Scientist: The target is bacterial holo-[acyl-carrier-protein] synthase, which attaches the phosphopantetheine arm to acyl carrier protein.

Target sequence: MICGLGIDLVEISRIEQMLARWPERFVQRVFTPEEIALCESRGNRAAAFAARFAAKEAFSKALGTGVDKNFSWKDFAVHNHENGRPQPALSSRLAKRLQGTAVHVSLSHSDHYATAVVILEKTAWKI

Starting nanobody: EVQLQESGGGLVQAGGSLRLSCAASGSSISDYYMGWYRQAPGKQREVVAVIDSSGRAKYVDSVKGRFTISRDNAKNTVYLQMNSLKPEDTAVYYCNVAISGYIVYDEWGKGTLVTVSS

A model of the two together, with the target as the first chain:
């Protein structure tokens, strides 16, 4: 049973401006070290950061908590599998709260926009 | 707070077997989904097997038929029986809380080293 769904759309140019103006404050506050390393290794680093920023926003919406902004940006991250697919990565604090809930993420971007979708699914324990 | 301790690693020849243990203390893990993970040198930590609170297990393809995850809630412990070991199974093995579709990126123990020689 799907119990949460969130989508976010982010202008890549907005992220470029934040990276240029506040590289330490924005990057270090929002992204995990693994996310930073992944994004910095990409040819279009701004799009990579934008997609992950959108994913964090989409996750917050999927919790149904546009009201509650107290989750840390780093509690939800997007790493990569070895095959390059996005892999949701949660802090232990958040993972303990989401027992019995599966997390799905998809990322995409065009030249100007990045988007992410997050689905939360109860009793979706299957592999 | 739950504290997890991995044990049972060691050096074994290819084709051999090992049984890993994950002893929990501080509180019960009977209601948690639990997982075994491994990290080979120079690689990302990856899921190996997960077990839900009812004892239902799932495995990555590379270990299906060779590894068995199990739990003993009375002992607050999770196990990984590893059979038919291959050199590519060489890694540090960790246990942690697991849920489907993601990894946990923090609060990891030291793990237990498994070395499989050819």
């Amino acid at each position: 049973m799907i119990c949460g769904l969130g989508i976010d759309l982010v202008e890549i140019s907005r992220i470029e401006q934040m990276l240029a103006r506040w590289p330490e404050r924005f990057v270090q506050r929002v992204f995990t070290p693994e996310e930073i390393a992944l994004c910095e290794s990409r040819g279009n680093r701004a799009a990579a950061f934008a997609a992950r920023f959108a994913a964090k926003e989409a996750f917050s919406k999927a919790l149904g908590t546009g009201v509650d902004k107290n989750f840390s940006w780093k509690d939800f991250a997007v790493h990569n599998h070895e095959n390059g697919r996005p892999q949701p990565a949660l802090s232990s604090r958040l993972a303990k709260r989401l027992q019995g809930t599966a997390v799905h993420v998809s990322l995409s971007h065009s030249d100007h926009y990045a988007t992410a979708v997050v689905i939360l699914e109860k009793t979706a324990w299957k592999i | 707070e739950v504290q997890l301790q991995e044990s049972g690693g060691g050096l074994v020849q290819a084709g051999g077997s090992l049984r890993l243990s994950c002893a929990a203390s501080g509180s019960s893990i009977s209601d948690y989904y639990m997982g075994w993970y491994r990290q080979a040198p120079g690689k990302q930590r990856e899921v190996v097997a997960v077990i839900d609170s009812s004892g239902r297990a799932k495995y990555v393809d590379s270990v299906k038929g060779r590894f068995t995850i199990s739990r003993d809630n009375a002992k607050n412990t999770v196990y990984l029986q590893m059979n038919s070991l291959k050199p590519e199974d060489t890694a540090v093995y960790y246990c942690n809380v697991a849920i489907s579709g993601y990894i946990v990126y923090d609060e990891w123990g030291k793990g237990t080293l498994v070395t499989v020689s050819s």

Where does the nanobody sit?

Colleague: Its CDR3 pairs with a target strand around P88 and L90 and lies against the helix carrying S92 and K96, while CDR1 and CDR2 meet target W125. Numbering is sequential along each chain, not an antibody scheme. Every structure, gain, loss and neutral effect here is computed rather than measured.

Scientist: The first step makes four CDR3 substitutions: I99->T, S100->N, I103->V and D106->E. What do the old residues touch?

Colleague: On the target, I99 meets Q99, S100 meets V103 and W125, I103 runs along Q87 to L90, and D106 contacts S91 and S92. Together the substitutions give a large predicted loss. No reliable pose emerges, and none can be singled out.

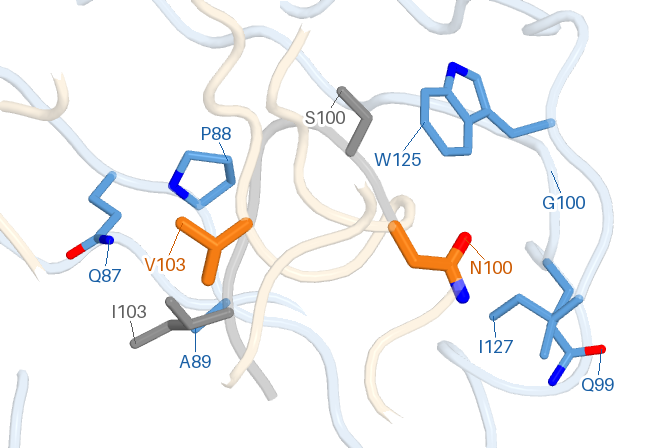
S100->N and I103->V near target Q87, P88, A89 and W125, with old side chains gray, new ones orange and target residues blue. In every panel, a dashed line is a polar contact in that particular model; the description keeps to bonds found in a majority of the models.

Scientist: What about V50->T, I51->S, G101->N and Y102->M?

Colleague: Binder V50 rests on target W125 and I127, and Y102 on target P88, L90, A95 and V103; I51 and G101 only graze the target. Predicted affinity falls, and the placement becomes uncertain. Giving up nonpolar and aromatic surface may contribute.

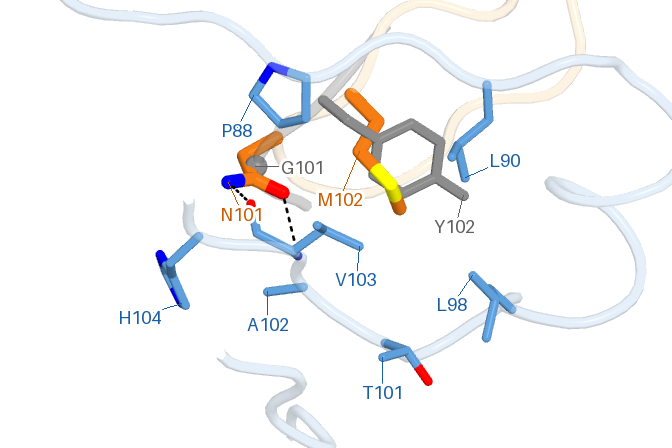
Y102->M and G101->N near target P88, L90 and V103.

Scientist: Suppose only I99->T and S100->N are made, at the positions facing target Q99, V103 and W125.

Colleague: That pair is predicted to stabilize the complex greatly, and it becomes the parent sequence. T99 just brushes target W125. N100 keeps the backbone bond to target V103, packs against A102 and W125, and hydrogen-bonds to the backbones of A124 and K126. Those bonds may explain the gain, though neither substitution is isolated. The first step's loss probably involves I103->V or D106->E.

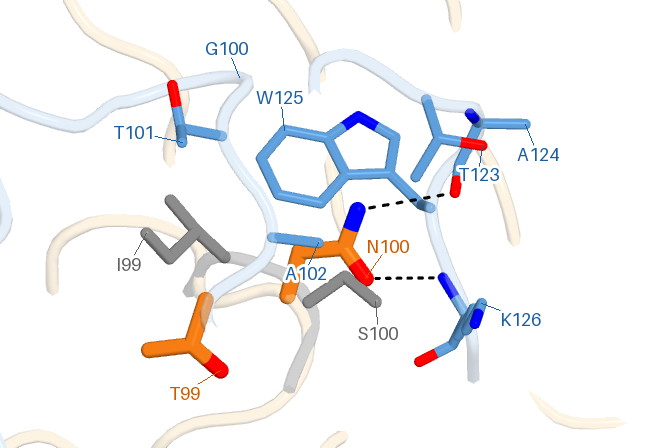
S100->N and I99->T near target A102, A124, W125 and K126.

Scientist: From there, T99->S and D106->Y?

Colleague: Binder T99 has little contact, while D106 hydrogen-bonds to both the side chain and backbone of target S92. Predicted affinity falls sharply, with no dependable pose. A bulky tyrosine may be unable to reproduce those short polar contacts.

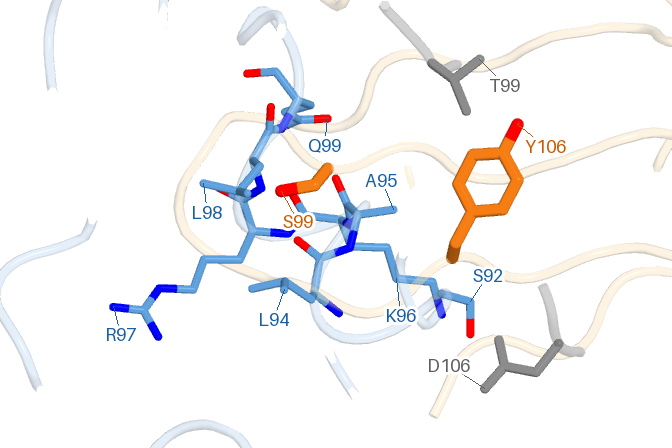
D106->Y and T99->S laid onto the parent's pose, near target S92, A95 and K96.

Scientist: And G101->A alone?

Colleague: The glycine lightly touches target P88 and V103. Adding one methyl group brings a large predicted loss and leaves the pose unresolved. The loop may need a backbone shape that glycine adopts most easily, or lack room for a side chain.

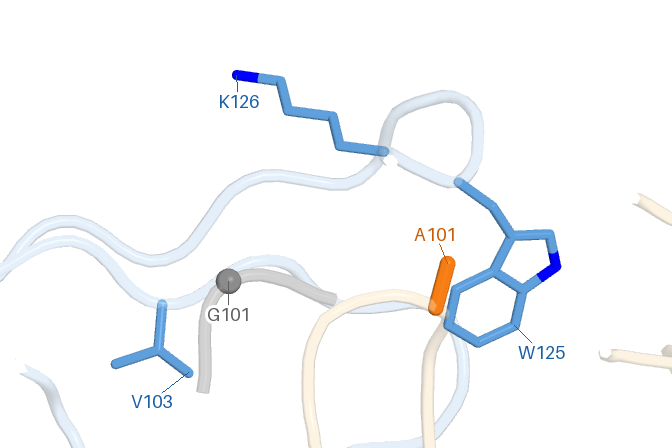
G101->A laid onto the parent's pose, near target V103 and W125.

Scientist: Next come Y33->R, I103->W, Y105->L and D106->Y.

Colleague: On the target, Y33 contacts Q99, G100 and W125; I103 and Y105 pair with the strand at L90, with Y105 also reaching T32, K74 and H79; and D106 holds S92. The set is predicted to destabilize the complex severely. Without a trustworthy pose, the cause stays open.

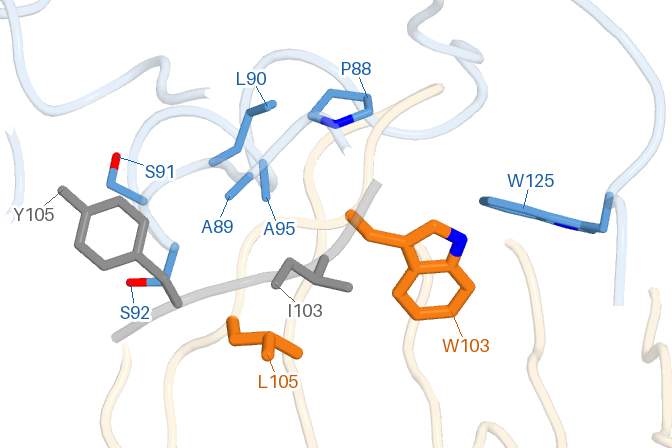
Y105->L and I103->W laid onto the parent's pose, near target P88, A89, L90 and S91.

Scientist: How do Y32->W and G101->P fare?

Colleague: Binder Y32 lies against target K96 and Q99, and G101 skims target P88 and V103. The predicted loss is large. W32 keeps both partners, but N100 loses its bond to target K126 and Y102 its contact with target A95. Proline plausibly distorts the loop, consistent with the alanine result.

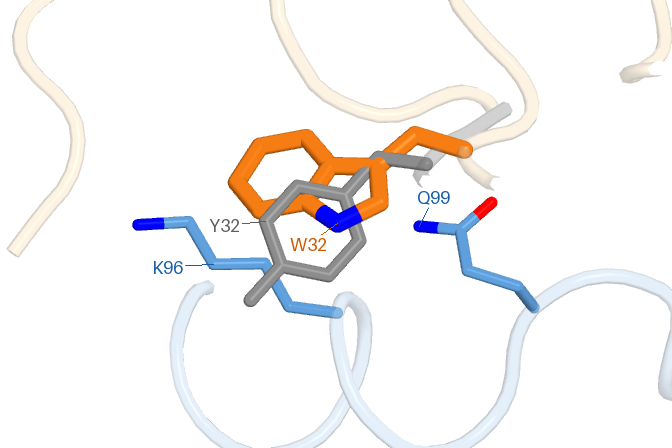
Y32->W beside target K96 and Q99.

Scientist: Now take V97->W, N100->E, Y102->F and I103->M.

Colleague: Binder V97 sits on target A95 and K96, N100 bonds to the backbone around target W125, Y102 occupies the patch at target L90, and I103 follows the strand. Predicted affinity rises, making this the parent sequence. W97 covers target S92 and K96, and E100 trades the earlier bonds for one to target T123. F102 keeps all four packing partners, suggesting the hydroxyl is dispensable, and M103 preserves the strand pairing. The credit cannot be divided among them.

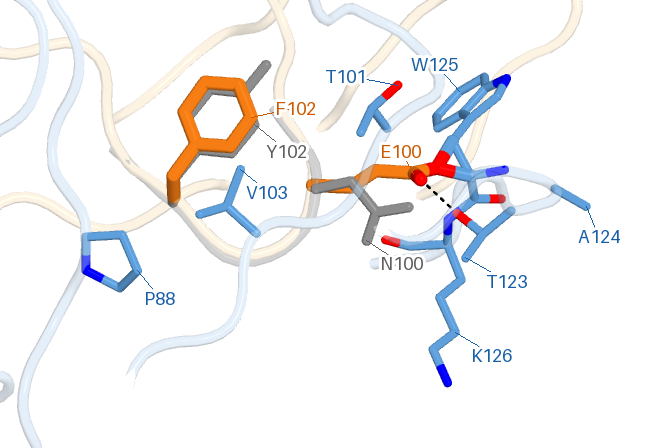
N100->E and Y102->F near target P88, V103, T123 and W125.

Scientist: What does I51->L do, where the isoleucine has no lasting target contact?

Colleague: It is predicted to destabilize the complex substantially. Leucine makes no lasting contact either, but framework Q44 loses its hydrogen bonds to target N80 and E82, and binder E46 comes near the like-charged E82. Altered packing within the nanobody may tilt it, though the contacts don't show how.

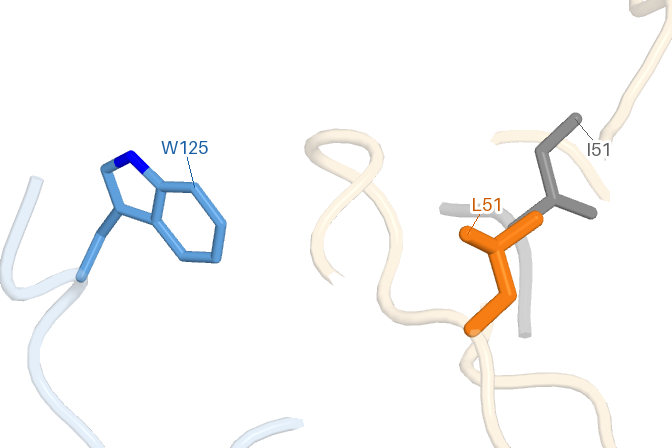
I51->L with target W125.

Scientist: And F102->W, on the patch of target P88, L90, A95 and V103?

Colleague: That is a predicted loss. Tryptophan keeps those contacts, adds target L98 and A102, and hydrogen-bonds to the backbone of target T101. The contacts alone don't explain the result; perhaps the larger ring fits with strain.

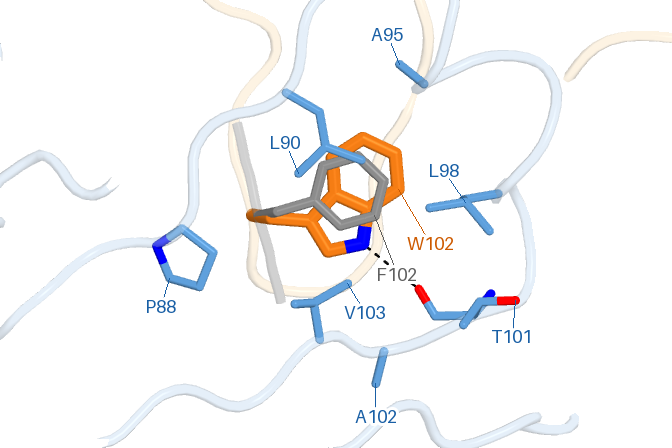
F102->W among target P88, L90, A95, L98, T101, A102 and V103.

Scientist: What of Y105->L by itself?

Colleague: The tyrosine packs against target T32, K74 and A89 to S91, and hydrogen-bonds to the K74 backbone. Replacing it gives a predicted gain and a new parent sequence. Leucine gives up K74, picks up target A77 and keeps the backbone pairing with L90. A compact aliphatic group seems to suit this spot, something the earlier four-way substitution concealed.

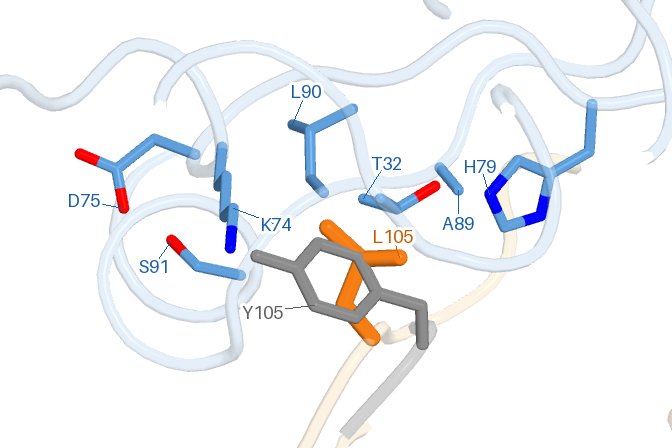
Y105->L near target T32, K74, A89, L90 and S91.

Scientist: Then A98->S with D106->L?

Colleague: Binder A98 bonds through its backbone to target Q99, and D106 to target S92. Predicted affinity drops steeply. Both sets of bonds disappear and the pose shifts: L106 now pairs with target L90, while F102 leaves target P88 and L90. The loop appears to slip out of register, perhaps for want of its aspartate anchor.

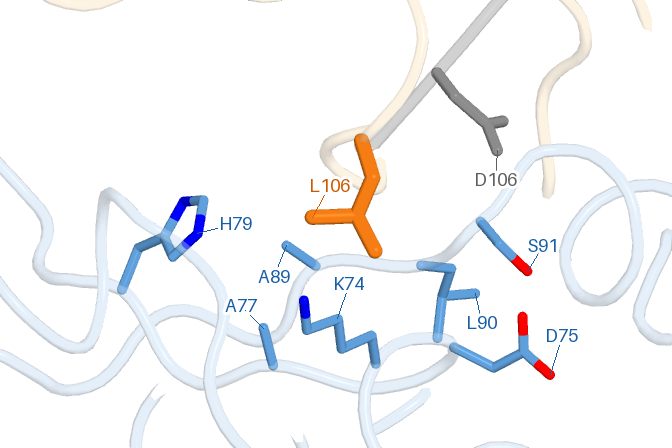
D106->L near target D75, A89, L90 and S91.

Scientist: Consider W97->V and E100->P.

Colleague: Binder W97 covers target S92 and K96, and E100 now lies along target G100 to A102 and W125. A large predicted loss follows, with no convincing pose. Earlier parents accommodate valine at 97, so proline, which restricts the backbone and lacks an amide hydrogen, is the likelier cause.

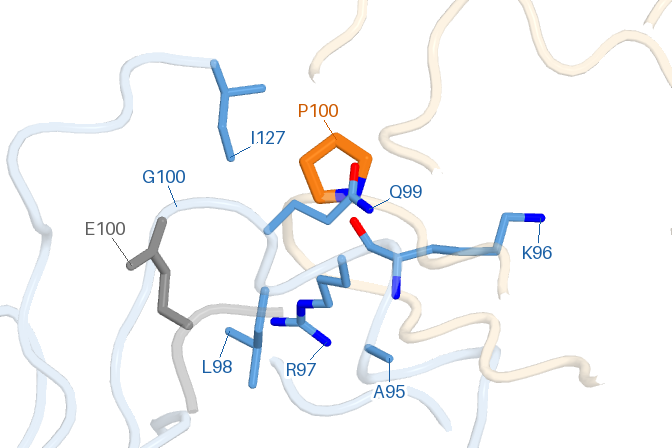
E100->P laid onto the parent's pose, near target K96, Q99 and G100.

Scientist: How about Y33->L in CDR1?

Colleague: The tyrosine packs against target Q99 and W125 and makes a backbone bond to Q99. Predicted affinity falls. Leucine retains all these contacts, so they offer no explanation, although a flat ring may cover the tryptophan better.

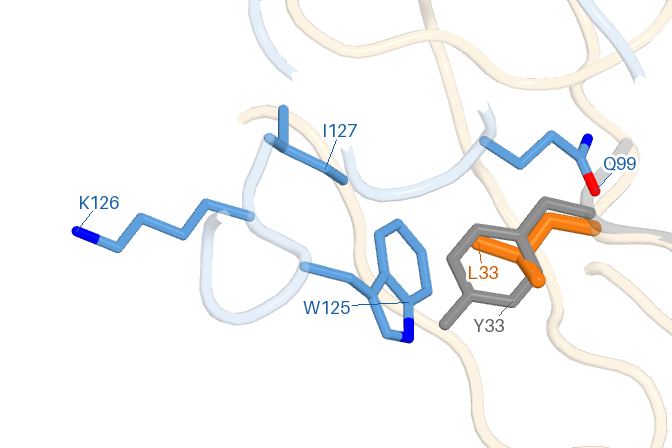
Y33->L beside target Q99 and W125.

Scientist: And L105->Y with E107->Y?

Colleague: Binder L105 sits among target T32, A77 and A89 to S91, while E107 hydrogen-bonds to target S92. The pair is predicted to destabilize the complex greatly, and no pose is well supported. It undoes a favorable substitution, but earlier parents tolerate Y105, so losing the glutamate probably adds to the cost.

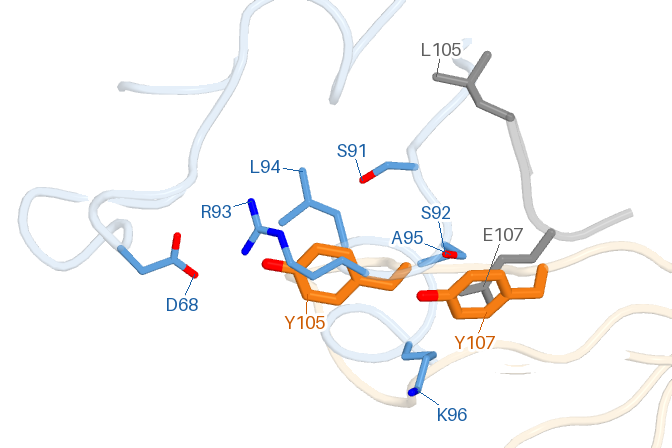
L105->Y and E107->Y laid onto the parent's pose, near target S91, S92 and K96.

Scientist: Which design comes out best overall?

Colleague: The one carrying V97->W, I99->T, S100->E, Y102->F, I103->M and Y105->L, all in CDR3. It shows a large predicted gain over the start, with a confidently modelled interface.

Final sequence: EVQLQESGGGLVQAGGSLRLSCAASGSSISDYYMGWYRQAPGKQREVVAVIDSSGRAKYVDSVKGRFTISRDNAKNTVYLQMNSLKPEDTAVYYCNWATEGFMVLDEWGKGTLVTVSS

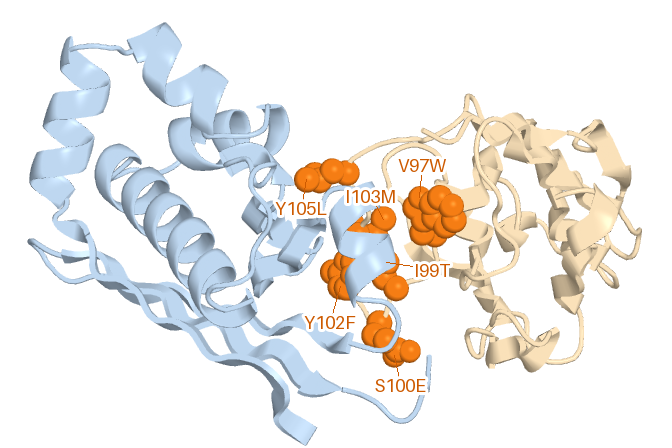
The whole final complex, with the target pale blue, the binder pale orange and side chains that differ from the start as orange spheres.

Scientist: So what does this target want from a binder?

Colleague: The predictions favor a CDR3 whose backbone at 103 and 105 pairs with target P88 and L90. Around that, they favor phenylalanine over tryptophan at binder 102, on the nonpolar patch, and leucine over tyrosine at 105. Acidic D106 and E107 at target S92, W97 over target K96, and a polar residue at 100 near target W125 all belong to the best design, though none is tested alone. Binder Y33 is preferred against target Q99 and W125, and G101 and I51 are worth keeping despite their scant contact. The predictions disfavor combinations that put proline at 100 or 101, or bulky hydrophobic residues at 106 or 107.